Mutating a nanobody against an anti-sigma factor antagonist

The nanobody covers a surface of helices and adjoining loops on an anti-sigma factor antagonist from Betaproteobacteria, where hydrophobic side chains lie among polar and charged ones. All structures and outcomes here are computed predictions of the interface, not measurements.

Target: MVEFSSRKLDDVVLAVPVGQIDHPNAQQLQQALTPILDDPSAGKTALVLDFAGVTYVSSMGLRVLMVAAKQMRSRSARMAVAALQPVVAEIFDIARFRHVVEVFPSVRDALQALSAPALEAYDASR

Starting nanobody: QVQLVETGGGLVQPGGSLRLSCAASGFTFSDYEMGWARQVPGKGLEWVSYIYSPSLTYYQDSVKGRFTISRDNAKSTVYLQMNSLKPEDTAVYYCATDYFDIERETVYDSWGQGTQVTVSS

This is the structural model for those sequences.
Amino acid sequence: MVEFSSRKLDDVVLAVPVGQIDHPNAQQLQQALTPILDDPSAGKTALVLDFAGVTYVSSMGLRVLMVAAKQMRSRSARMAVAALQPVVAEIFDIARFRHVVEVFPSVRDALQALSAPALEAYDASR
Amino acid sequence: QVQLVETGGGLVQPGGSLRLSCAASGFTFSDYEMGWARQVPGKGLEWVSYIYSPSLTYYQDSVKGRFTISRDNAKSTVYLQMNSLKPEDTAVYYCATDYFDIERETVYDSWGQGTQVTVSS
Repeated sequence: MVEFSSRKLDDVVLAVPVGQIDHPNAQQLQQALTPILDDPSAGKTALVLDFAGVTYVSSMGLRVLMVAAKQMRSRSARMAVAALQPVVAEIFDIARFRHVVEVFPSVRDALQALSAPALEAYDASR
Repeated sequence: QVQLVETGGGLVQPGGSLRLSCAASGFTFSDYEMGWARQVPGKGLEWVSYIYSPSLTYYQDSVKGRFTISRDNAKSTVYLQMNSLKPEDTAVYYCATDYFDIERETVYDSWGQGTQVTVSS
């Protein structure tokens, strides 16, 4: 089972999945991302996925992320994944997934690279 | 083109063992998770086991401790060692993978033809 939450930080949506993104629940992640990806008012609002709580990603999970990345790129919006646990980082290396999405050591690093206003909002809410 | 070819199915008595093999070609085998799924009569398709590396494996609860997935990247082959087989394990077993064409930003899934495993009571 994967838990999912999100919030908007100025011009970035920060999404936080928690658990394993495996073959049985990858569709749940896809469904959770759909409102963010299909938002007609989003413009170039970026997406940051905080993976600190993600312990595994199957190929089905990587497929969901690939589709999301393609959709974000089609509207010229950036997508990043932050805070990979070592197991998931190894999976990203095996699948060469760092070519698909931007990867950062932390959410703060991702926001710093993507949006100063979002970083300011992030720091204020901590 | 991507091809996945399963071998090793057959008829076995309860408590017996089988080893399934899946030979892969047409993609960079070592870059991708490989998996086994099964189609149980009267039920849908279910994932049994998948593997990135010897330390990155998954097993559904009903087969944990009895089945072992492994891969040989030099031979582009994934294996499923099935021990202590039960009548409930009777199914068509498929080798499968999702592979990515990063340049085209496209995901393809590929499945073998399936191999029948029958555990007779």

Residues are numbered sequentially along each chain, not by an antibody scheme. Mutations are always in the nanobody, and each step is compared with the running best, initially the starting design.

1. D31A+D98Y is predicted to be neutral, and the running best stands. In CDR1, D31 forms a salt bridge with target R96, whereas alanine only grazes target I94 and A95. In CDR3, tyrosine trades the hydrogen bond from D98 to target S59 for packing against target H23, S59 and M60. Either both polar contacts are dispensable or the new packing offsets their loss.

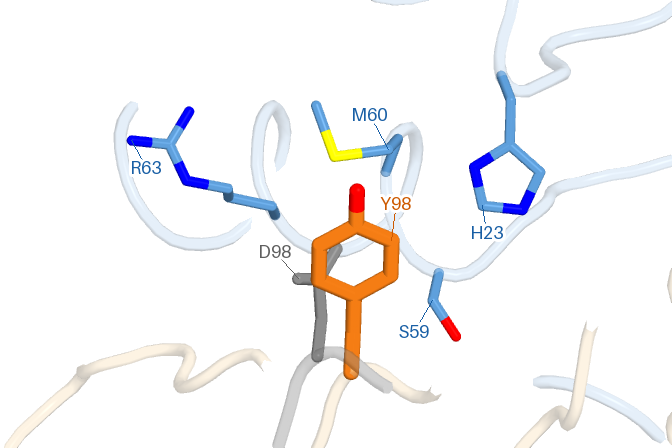
D98Y beside target H23, S59, M60 and R63, with the old side chain gray, the new one orange and target residues blue. The close-ups each come from a single predicted structure, whose polar contacts are dashed; a bond that most other predictions lack is treated as absent in the text.

2. I102L+V107S is predicted to be deleterious and is dropped. In CDR3, I102 normally rests on target R96 and V100, and V107 on target R63 and M66. The variant has no reliable pose. Replacing a hydrophobic group with a hydroxyl beside methionine may be costly, but the two mutations cannot be separated here.

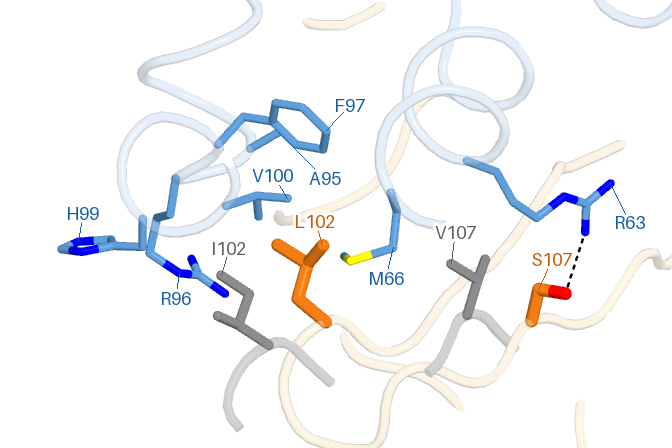
I102L+V107S with target R63, M66, A95, R96, F97, H99 and V100.

3. Y32M is predicted to be tolerated, without displacing the running best. This CDR1 tyrosine only brushes target I94, and methionine makes no consistent contact, so there seems little to lose.

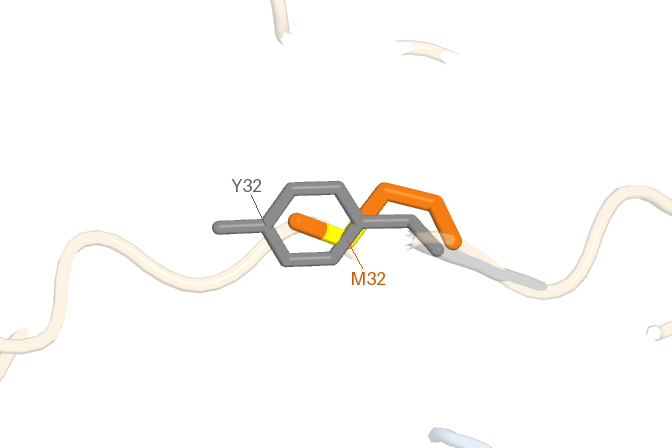
Y32M, with no target residue close enough to be drawn.

4. D98Q+F100V is predicted to be damaging and is discarded. D98 hydrogen-bonds to target S59, while F100 in CDR3 lies against target L62, R63 and M66. The variant cannot be placed with confidence, but valine is probably too short to cover the surface that the ring does.

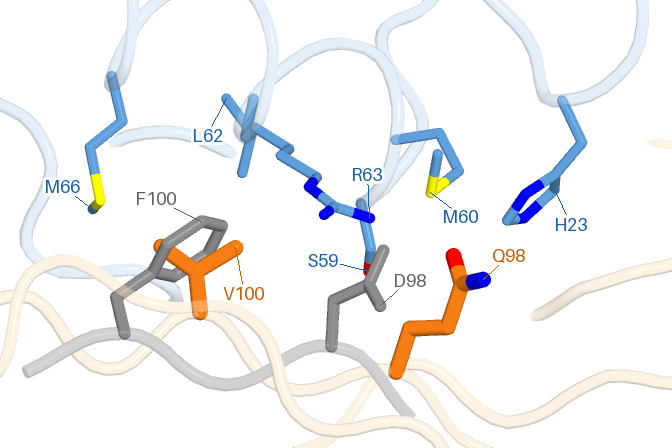
D98Q+F100V with target H23, S59, M60, L62, R63 and M66.

5. E33L+D98F is predicted to be strongly deleterious and is set aside. E33 in CDR1 hydrogen-bonds to target H23, Y56 and S59, including the S59 backbone. Leucine cannot make these bonds, nor can phenylalanine replace the one from D98, and no dependable pose emerges. Since position 98 accepted a ring in step 1, losing E33 is the likelier cause.

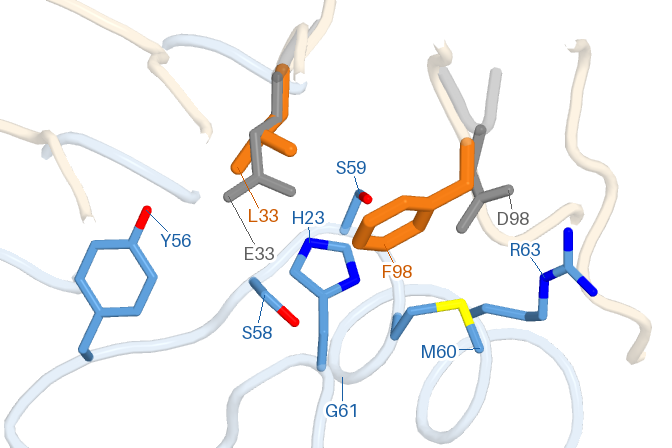
E33L+D98F laid onto the earlier pose, with target H23, Y56, S58, S59, M60, G61 and R63.

6. D98Q alone is predicted to be neutral, so aspartate stays. Glutamine gives up the bond to target S59 but bonds to the target's M60 backbone and packs against its S59, M60 and R63. This harmless exchange points to F100V as the liability in step 4.

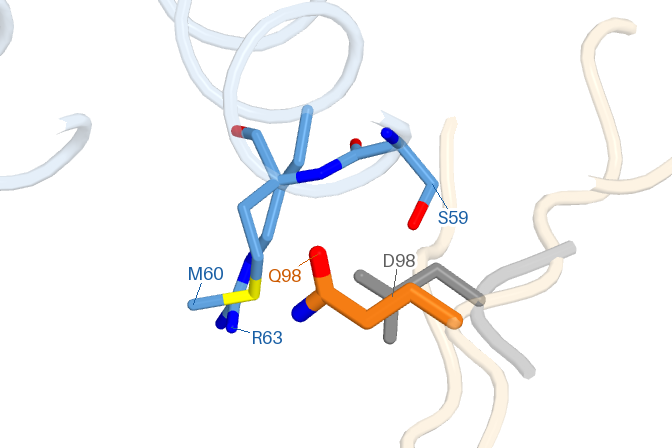
D98Q with target S59, M60 and R63.

7. L56K is predicted to be severely damaging and is rejected. L56 in CDR2 sits against target V87 and E90. Although lysine might seem a partner for that glutamate, the variant finds no convincing pose. The site probably needs leucine's hydrophobic bulk near the valine more than it needs a charge.

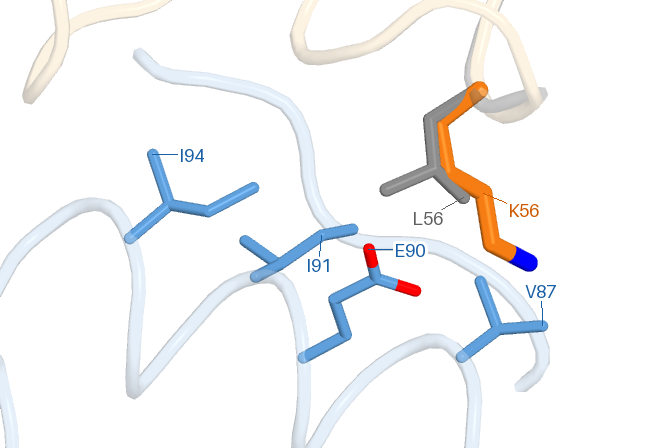
L56K laid onto the earlier pose, with target V87, E90, I91 and I94.

8. D31F is predicted to be beneficial and becomes the running best. The salt bridge to target R96 gives way to a ring packed on target I94. Nearby, nanobody Y52 gains contact with target V87 and a hydrogen bond to target E90, while nanobody E33 packs on target Y56 but loses its contacts with target S58 and its hydrogen bonds to target S59. Covering a hydrophobic side chain may be worth more than the ion pair, though these rearrangements could also contribute.

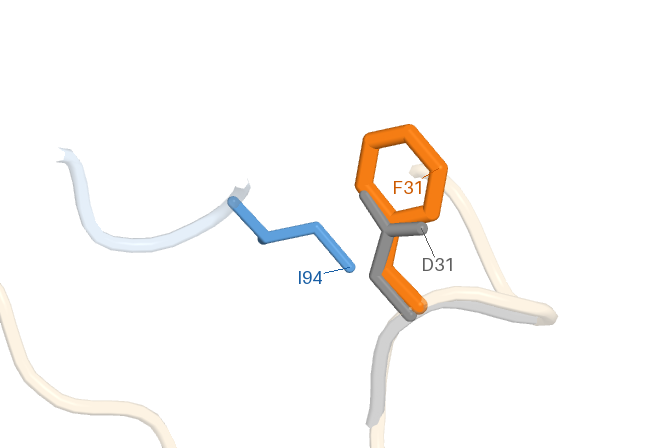
D31F near target I94, with the old nanobody laid onto the new pose.

9. Y52F+F100E is predicted to be highly deleterious, leaving the D31F design in place. Y52 in CDR2 packs on target Y56, V87 and I91, and phenylalanine lacks the hydroxyl that bonds to target E90. Glutamate puts a charge where F100 meets target S59, L62, R63, M66 and F97, a largely hydrophobic patch. Either change could explain why the pose becomes uncertain.

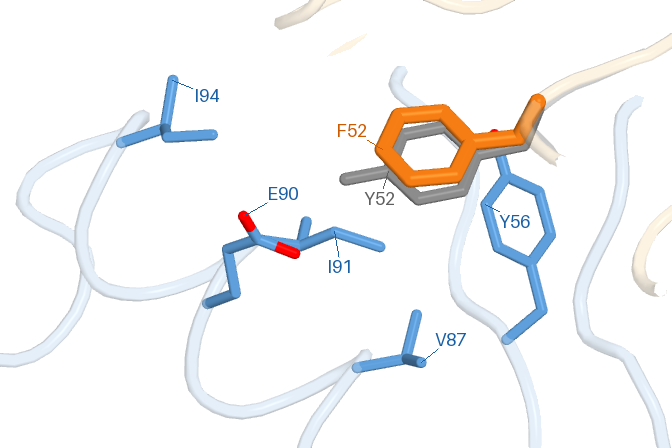
Y52F laid onto the earlier pose, with target Y56, V87, E90, I91 and I94.

10. S53K+Y58R is predicted to be strongly advantageous, and both CDR2 mutations are carried forward. S53 has no steady contact, but lysine reaches target V87 and forms a salt bridge with target E90. Arginine replaces the packing of Y58 on target P24 with a salt bridge to target D22. Each new positive charge meets an acidic partner, which plausibly explains the gain, though their shares are unknown. Unlike L56K, this lysine approaches target E90 without sacrificing a hydrophobic contact.

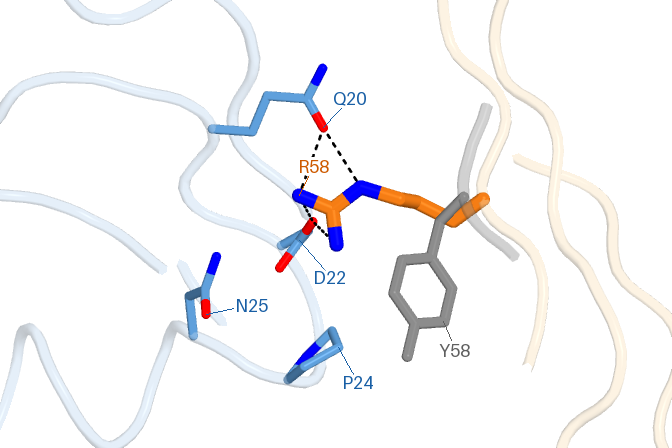
Y58R with target Q20, D22, P24 and N25.

11. F31Y+D98L is predicted to be advantageous, giving a new running best with a shifted pose. The ring at 31 moves from target I94 to R96. Leucine gives up the hydrogen bonds from D98 to target H23 and S59 and packs on target S59, M60 and R63. Nanobody E33 regains its bonds to target S59, while nanobody Y52 loses its contact with target V87 and its bond to target E90. A nonpolar side chain may suit the neighborhood of the methionine, but neither mutation is isolated.

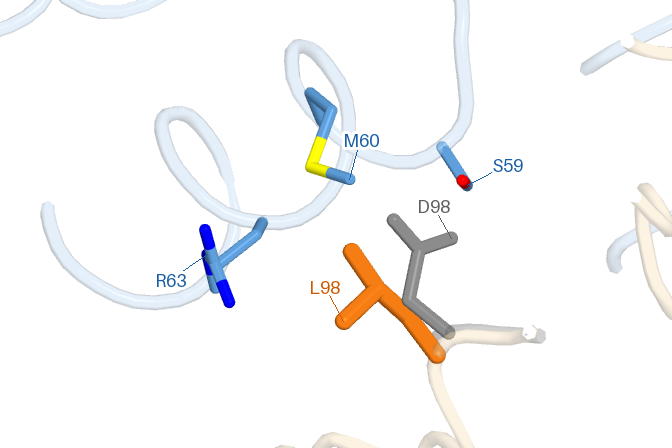
D98L near target S59, M60 and R63, with the old nanobody laid onto the new pose.

12. Y31F+V107A is predicted to be tolerated but is not adopted. Phenylalanine packs on target R96 as tyrosine does, suggesting that the hydroxyl matters little. Alanine keeps the contact with target R63 and loses that with target M66, so position 107 apparently need not be as large as valine.

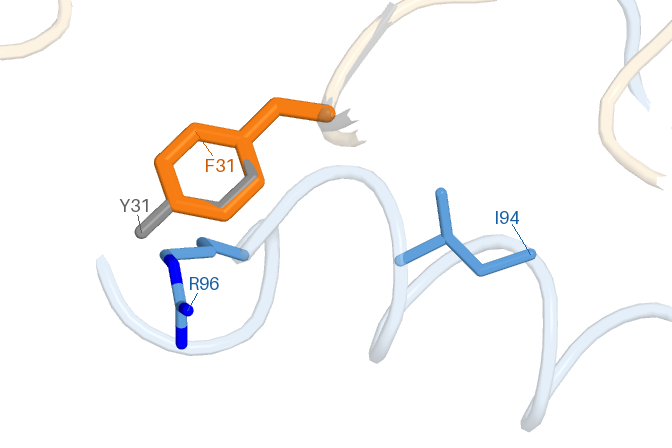
Y31F with target I94 and R96.

13. K53H+I102L is predicted to be neutral, and the running best is retained. Histidine replaces the salt bridge to target E90 with a hydrogen bond, while leucine at 102 contacts target R96 instead of V100. Together with step 12, this hints that the serine at 107 caused the loss in step 2, although the surrounding design has since changed.

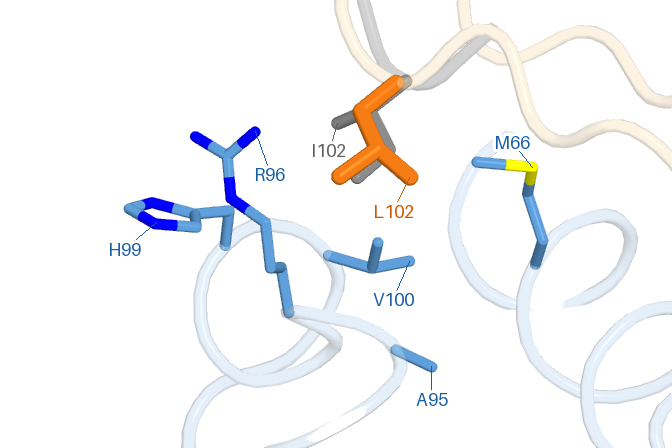
I102L with target M66, A95, R96, H99 and V100.

14. L98R is predicted to be damaging, so leucine remains. Arginine still packs on target S59 and M60 and even hydrogen-bonds to the serine, but it brings a positive charge close to target R63. Repulsion is a reasonable explanation, since acidic and uncharged residues have been accommodated here.

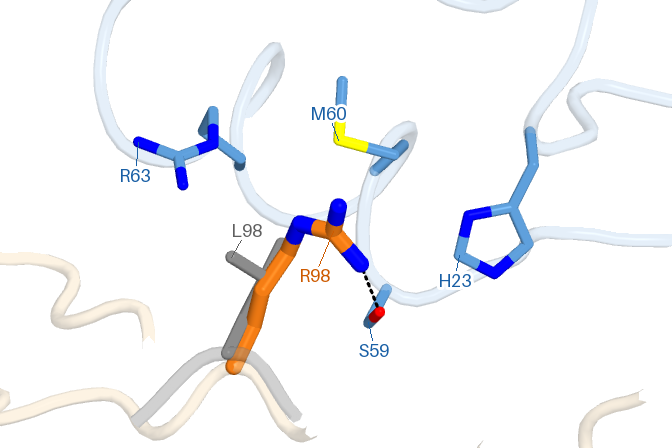
L98R with target H23, S59, M60 and R63.

15. Y52N+F100Y is predicted to be strongly deleterious and is not kept. Y52 packs on target Y56, S58, I91 and I94 and bonds to the backbone of target V57 and S59, whereas asparagine scarcely reaches this surface. Tyrosine at 100 bonds to the target's A95 backbone but retains only M66 from the patch that F100 covered. Both sites lose packing, so either could be responsible.

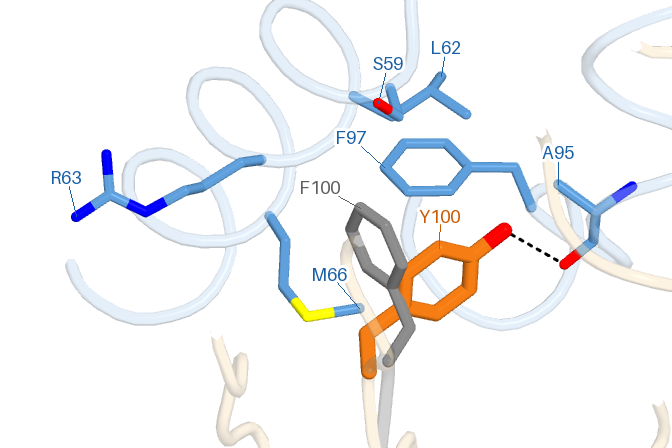
F100Y with target S59, L62, R63, M66, A95 and F97.

The best design overall comes from step 11 and carries D31Y+S53K+Y58R+D98L. Its interface is modelled with confidence and is predicted to be far better than the starting one.

Final nanobody: QVQLVETGGGLVQPGGSLRLSCAASGFTFSYYEMGWARQVPGKGLEWVSYIYKPSLTRYQDSVKGRFTISRDNAKSTVYLQMNSLKPEDTAVYYCATLYFDIERETVYDSWGQGTQVTVSS

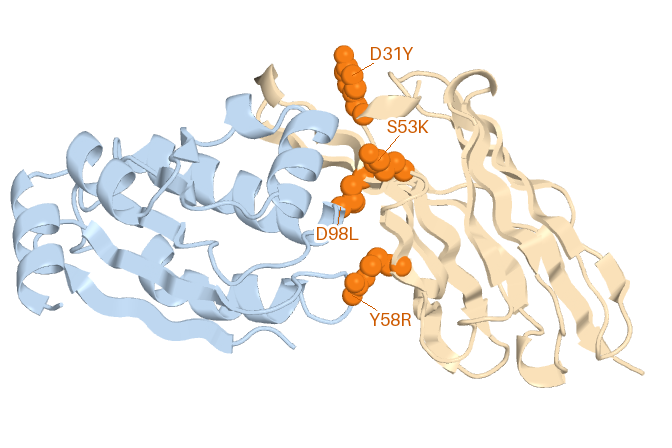
The final complex, with the target pale blue, the nanobody pale orange and side chains that differ from the start as orange spheres.

For this target, the predictions favor a hydrophobic core of nanobody contacts: F100 over target L62, M66 and F97, Y52 against target Y56, I91 and I94, and leucine retained at 56. They also favor keeping E33 to hydrogen-bond with target Y56 and S59, an aromatic ring at 31, and leucine at 98 beside target M60. Charges fit where they meet opposite ones: nanobody K53 and R58 pair with target E90 and D22, and the unvaried nanobody E105 and D109 with target R73 and R63. Nanobody positions 32, 102 and 107 allow some latitude, as does histidine at 53. The changes to avoid are lysine at 56, arginine at 98 and, on evidence from paired mutations, replacing E33, Y52 or F100 or putting serine at 107.